# Fitting a minibinder to a molybdopterin synthase sulfur carrier

How can one small protein cover exposed hydrophobic side chains while accommodating the positive and negative charges beside them? That is the problem posed by this site on the molybdopterin synthase sulfur carrier subunit from Pseudomonadota.

Target sequence: MATIHYFASVREKLGLSSEQLELPSKVDTVSALVDMLIEQHDKQDGNWEGVLKTSSVLVAVNQSIAKFSSPIKDTDDIAFFPPVTGG

Starting minibinder, 94 residues: MKKERTVGDVTVLLMEDGGMDIHAPGKAIFIDDNGVALGVDSNLNVEMYKSKSIEDLDREFLEKMLKAFNLPEKPEEEPEVVEILLEFIKLIRQ

Computed backbone of the complex, before any changes:
């Protein structure tokens, strides 16, 4: 199972610190994972889409900075977090 | 119970949800309400520390985490940052 972590303003806006998911084989990139999370969590308000699809959200896979195009596995730790200021 | 403290160029925040953030120029450590921490710097180096609970964040853990990210840059300021974090953890437990 993959573990998804949400930090700082991302955590605050989504109301969730972490979750564990079994990833279907077709969910093999961060982008596909984001689409899955939006589908699972958004009801009608689009909150998850608005938070996760902003250009300012960053992602890490197994303690390495990643891109939405980056590959993922069903054993990975994936973290979403805001930009670091002053960098 | 949102709080903010500053030591030199380091800002420590206690968030409404019980998370804590540590910010300095080009660096941050984000701590969630379960005690899981993510450190990030301006070179996009990332490190994660997985605690089981906020109560597992004792002085030794906090010192090790801060040293790993060279926070604060002035080592003589580190004890004050640690005390602020311990103070915030105590508030979360109430």
């Amino acid at each position: 199972m993959a573990t998804i972590h949400y930090f700082a303003s991302v955590r605050e806006k989504l109301g969730l610190s972490s979750e564990q998911l079994e990833l279907p084989s077709k969910v093999d990139t961060v982008s596909a994972l984001v689409d899955m999370l939006i589908e699972q969590h958004d009801k009608q308000d689009g909150n998850w889409e608005g938070v996760l699809k902003t250009s300012s959200v960053l992602v890490a896979v197994n303690q390495s900075i990643a891109k939405f195009s980056s590959p993922i596995k069903d054993t990975d730790d994936i973290a979403f977090f805001p930009p670091v200021t002053g960098g | 119970m949102k709080k903010e403290r500053t030591v030199g160029d380091v800002t420590v925040l206690l968030m409404e949800d019980g998370g804590m953030d540590i910010h300095a120029p080009g660096k941050a450590i984000f701590i969630d309400d379960n005690g899981v921490a993510l450190g990030v710097d301006s070179n996009l180096n990332v490190e994660m520390y997985k605690s089981k609970s906020i109560e597992d964040l004792d002085r030794e853990f906090l010192e090790k985490m801060l040293k790993a990210f060279n926070l604060p840059e002035k080592p003589e300021e580190e004890p004050e940052v640690v005390e602020i974090l311990l103070e915030f953890i105590k508030l979360i437990r109430q």

Every structure here, and every gain, loss or unchanged result, is a computational estimate rather than a measurement. Each variant makes two replacements in the template, the best binder so far, and is compared with it. The starting design is the first template.

## The binder's strands and the target's helix and loops

Q: What follows from G to V at position 19 and V to M at position 40?

A: Predicted affinity is lower. V19 rests against target R11, which glycine only grazed, and M40 adds target P83 to the valine's partners, F81 and V84. However, binder A28 loses target V84, and binder D32 and D33 lose target S17. The extra bulk may disturb the fit elsewhere.

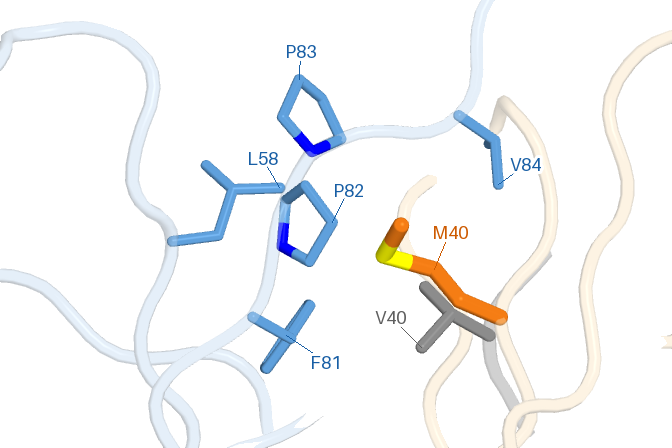
V to M at position 40 near target F81, P83 and V84, with the old side chain gray, the new one orange and target residues blue. Throughout, dashed lines are the polar contacts of just the one model drawn; the description keeps to bonds found in a majority of the models.

Q: What about G to R at position 19 with K to P at position 27?

A: The modelled interface deteriorates sharply. R19 gains contact with target A8 and a salt bridge to E12, but sits near the target's positive R11. P27 gives up a faint contact with target V84, and binder D32 loses target F7 and S17. Charge repulsion or proline's disruption of a strand could be responsible.

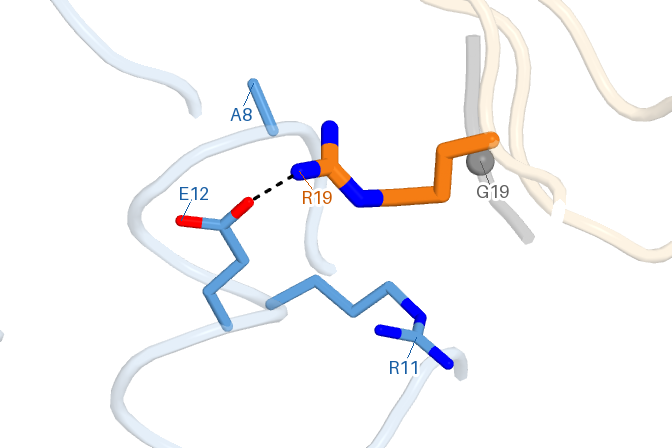
G to R at position 19, with target A8, R11 and E12.

Q: How does D to L at position 21 fare alongside V to S at position 46?

A: The pair is computed to be strongly unfavorable. V46 nestles against target Q63 and I65, whereas the small, polar serine only skims them. L21 loses a marginal contact with target A8, and binder V36 loses target F7. Reduced hydrophobic burial is a plausible cause.

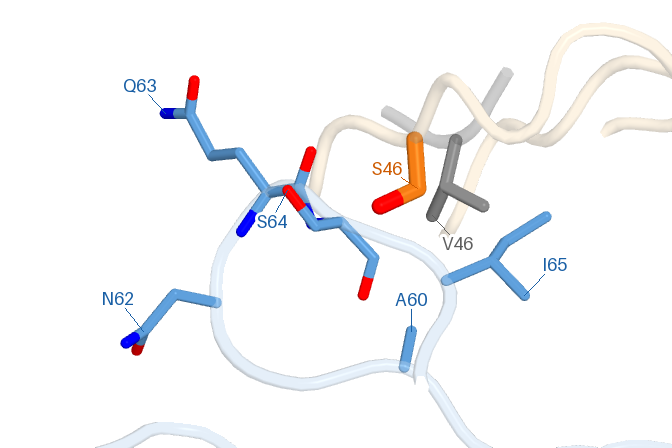
V to S at position 46, with target A60, Q63 and I65.

## Around the target's F7 and F81

Q: What happens with F to K at position 30 and E to R at position 47?

A: Predicted affinity is much lower, and the binder cannot be placed reliably. F30 lies against target F7, A8, F81 and P82, while E47 only brushes target Q63. Putting a charge into that nonpolar patch is the likelier problem.

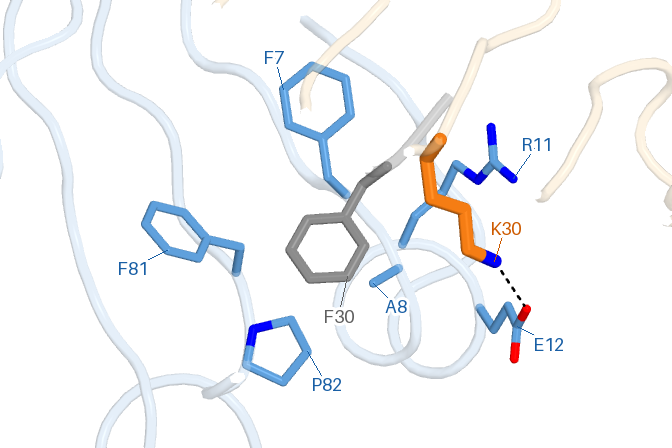
F to K at position 30, with target F7, A8, F81 and P82.

Q: What is the effect of N to Y at position 34 and A to E at position 37?

A: It is predicted to be highly deleterious. The binder shifts, and its D32 and D33 lose target S17. Position 34 trades a glancing contact with target S17 for one with S18, and position 37 stays marginal to target F7. These light contacts do not explain the shift.

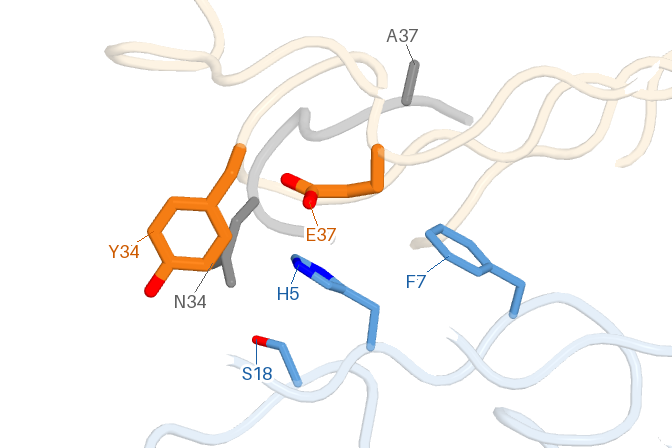
N to Y at position 34 and A to E at position 37 near target F7 and S18, with the old binder laid onto the new pose.

Q: And V to I at position 36 with E to Y at position 47?

A: Predicted affinity is about the same. Isoleucine covers target F7 as valine does, and position 47 remains peripheral to target Q63. Binder L38 gains target A79 while binder M48 loses its backbone hydrogen bond to Q63, changes that may offset each other.

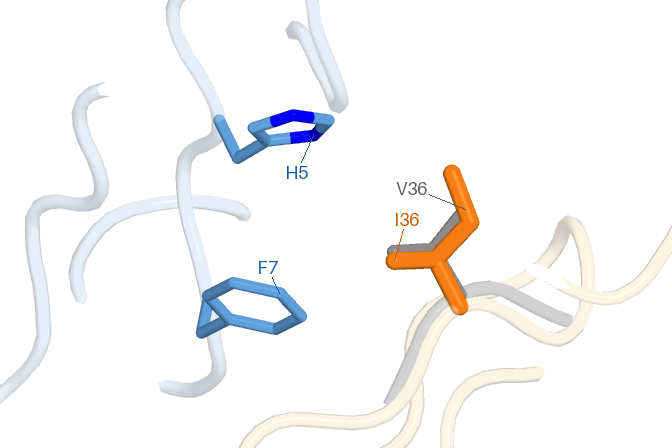
V to I at position 36, with target H5 and F7.

Q: What comes of D to E at position 21 and M to A at position 48?

A: The modelled interface deteriorates. Alanine still touches target Q63 but loses the backbone hydrogen bond to it, along with methionine's reach to target H5. E21 meets target A8 more fully but approaches the target's negative E12. Either replacement could be costly.

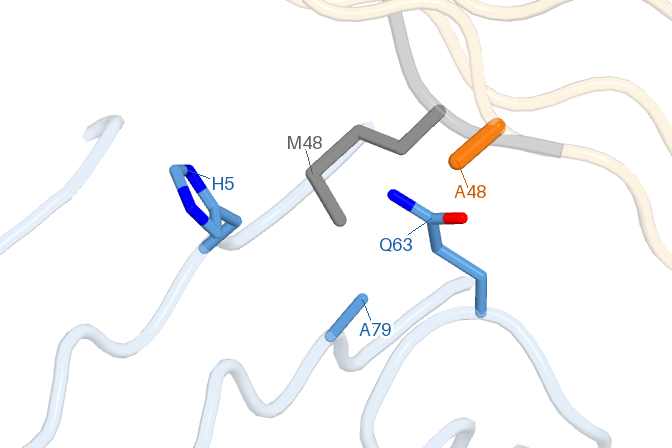
M to A at position 48, with target H5, Q63 and A79.

Q: How does the binder respond to F to I at position 30 and M to Y at position 48?

A: Predicted affinity is far lower, with no dependable model of the complex. F30's fit against the target's aromatic patch and M48's against H5 and Q63 are altered together. Both new residues can bury surface, so shape may matter as well as hydrophobicity.

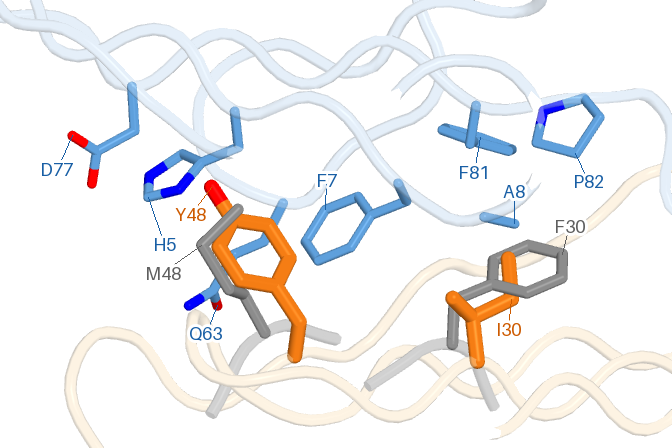
F to I at position 30 and M to Y at position 48, with target H5, F7, Q63 and F81.

Q: What do L to E at position 38 and K to R at position 50 do?

A: They are computed to be unfavorable, although the partners stay the same. R50 keeps the salt bridge to target D77, and E38 lies against target F7 and F81 as leucine did. Stripping water from a carboxylate beside those rings probably carries a cost.

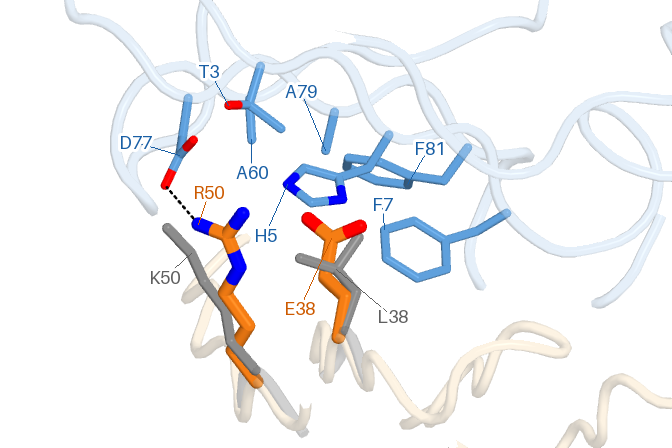
L to E at position 38 and K to R at position 50, with target F7, D77 and F81.

## The target's A8 and its neighbors

Q: What results from G to Q at position 19 and D to W at position 21?

A: Predicted affinity is lower. Where the old residues hardly reached the target, Q19 hydrogen-bonds to the backbone of its A8 and touches R11, and W21 covers its A8 and E12. Binder D17 and D33 gain polar interactions with R11, but binder D32 loses target F7, and both D32 and D33 lose target S17. Filling this space seems to cost contacts nearby.

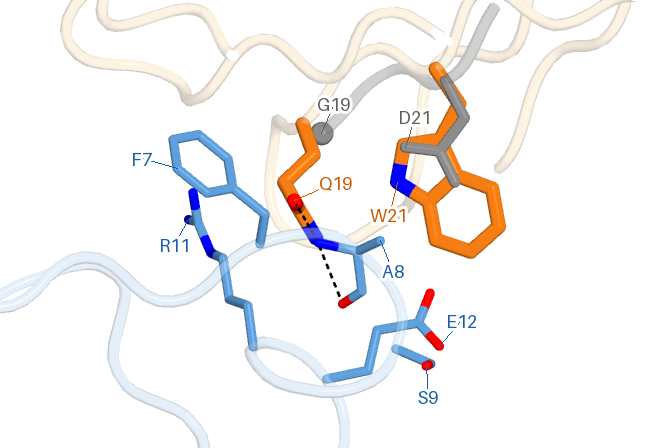
G to Q at position 19 and D to W at position 21, with target A8, R11 and E12.

Q: What about D to E at position 17 with F to D at position 30?

A: The pair is predicted to be severely deleterious, and the binder's placement becomes uncertain. E17 retains the charge that D17 uses to pair with target R11. D30 puts a short acid where a ring met target F7, A8, F81 and P82, making it the stronger suspect.

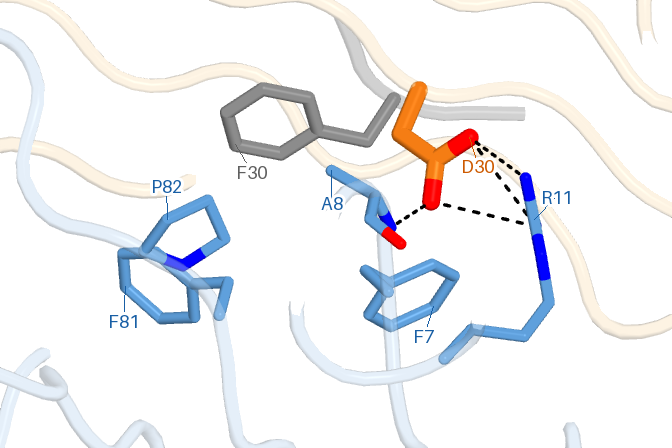
F to D at position 30, with target F7, A8, F81 and P82.

Q: How do A to G at position 24 and G to V at position 39 fare?

A: The modelled interface deteriorates. Position 24 loses a faint contact with target T85, position 39 has no lasting target contact either way, and binder D21 gains target A8. The contacts offer little explanation.

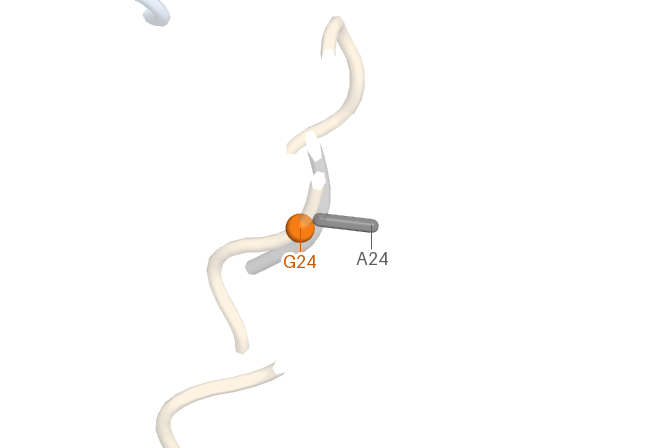
A to G at position 24, with no target residue close enough to draw.

Q: What happens when F to I at position 30 accompanies S to E at position 42?

A: Predicted affinity is lower. I30 keeps target A8 but loses F7, F81 and P82, suggesting that isoleucine cannot span the patch. E42 adds only a fleeting contact with target G87. Since the complex holds together here, the tyrosine at position 48 may have contributed to the earlier, larger loss with I30.

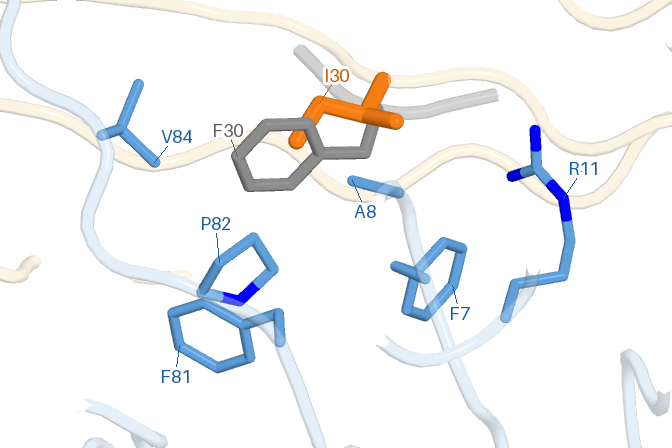
F to I at position 30, with target F7, A8, F81 and P82.

## The rim and the binder's helices

Q: What is the effect of V to Q at position 36 and E to S at position 47?

A: It is predicted to be neutral. Q36 maintains contact with target F7, S47 stays marginal to target Q63, and binder M48 gains F7. Position 36 appears to tolerate an uncharged polar side chain.

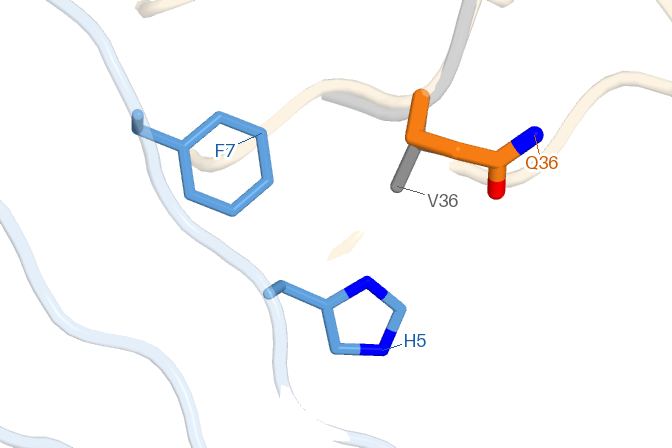
V to Q at position 36, with target H5 and F7.

Q: What follows from N to K at position 34 and Y to F at position 49?

A: Predicted affinity is higher, and this variant becomes the template. K34 only grazes target S17, as asparagine did, and neither residue at position 49 has a lasting target contact. The contacts do not account for the gain.

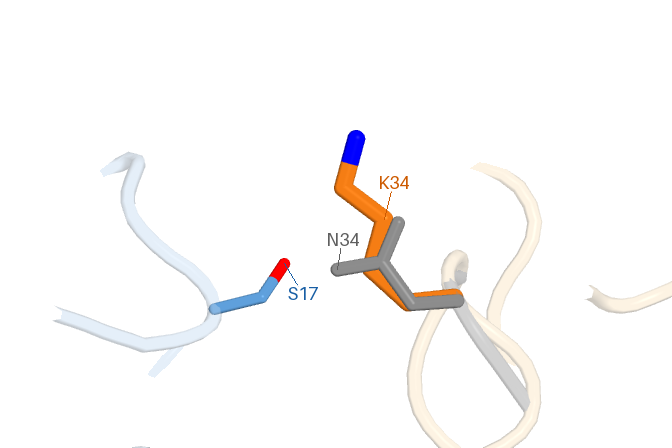
N to K at position 34, with target S17.

Q: How about F to M at position 61 with E to V at position 78?

A: The modelled interface is essentially unchanged, so the template stays. Both positions lie in binder helices and make no persistent target contact before or after.

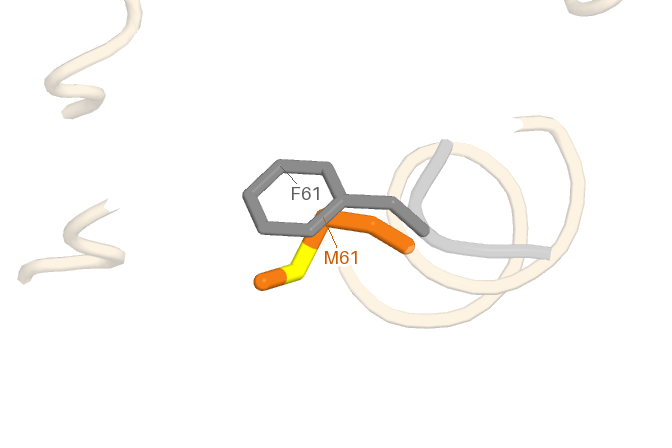
F to M at position 61, with no target residue close enough to draw.

Q: What comes of M to K at position 15 and E to K at position 47?

A: The modelled interface improves, and both replacements are kept. In the template, M15 only brushes target R11 and E12, whereas K15 forms a salt bridge with E12. K47 remains peripheral to target Q63. The new charge pair is the likely benefit, although it is not tested alone. Binder D21 now lies near E12, and binder D33 loses its hydrogen bond to target S17.

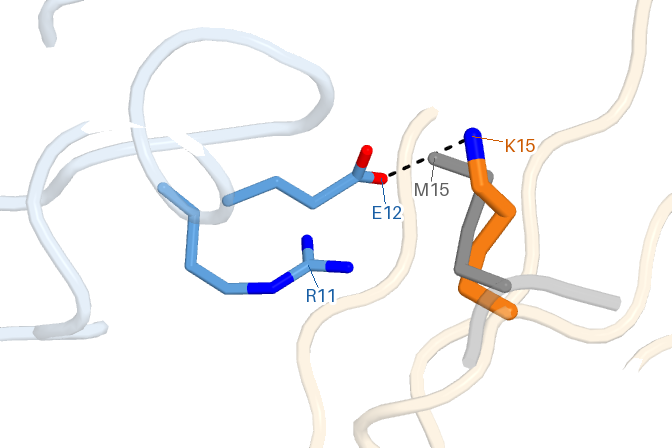
M to K at position 15, with target R11 and E12.

## What the target wants

The best design carries K15, K34, K47 and F49. Its predicted affinity is much higher than the starting design's, and its interface is modelled with confidence.

Final sequence: MKKERTVGDVTVLLKEDGGMDIHAPGKAIFIDDKGVALGVDSNLNVKMFKSKSIEDLDREFLEKMLKAFNLPEKPEEEPEVVEILLEFIKLIRQ

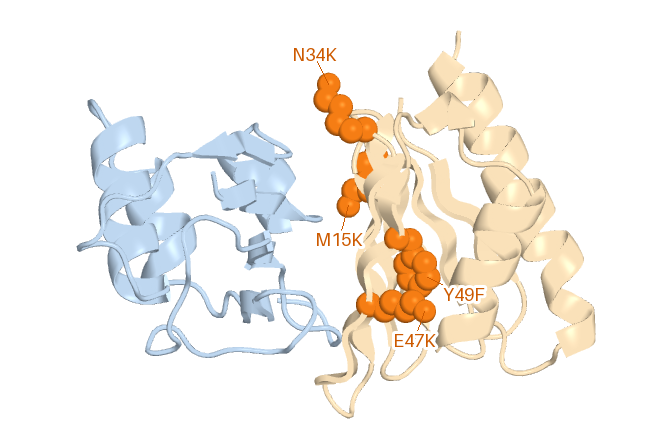
The final complex, with the target pale blue, the binder pale orange and side chains that differ from the start as orange spheres.

The predictions favor a hydrophobic center, with binder F30 spanning target F7, A8, F81 and P82, L38 against F7 and F81, and A28 and V40 against V84. Beside it, they favor keeping binder L44 at target I65, V46 at Q63, and the long, flexible M48 at H5 and Q63.

Around that center they favor complementary charges: binder K15 for target E12, D17 for R11, and K50 for D77. Binder positions 36 and 47 accept varied side chains, while K34 and F49 are worth keeping together although their benefit is unexplained.

The predictions argue against charges at binder positions 30 and 38, smaller residues at 30, 46 and 48, added bulk at 19 and 21, and proline at 27. Each warning is an inference from paired replacements.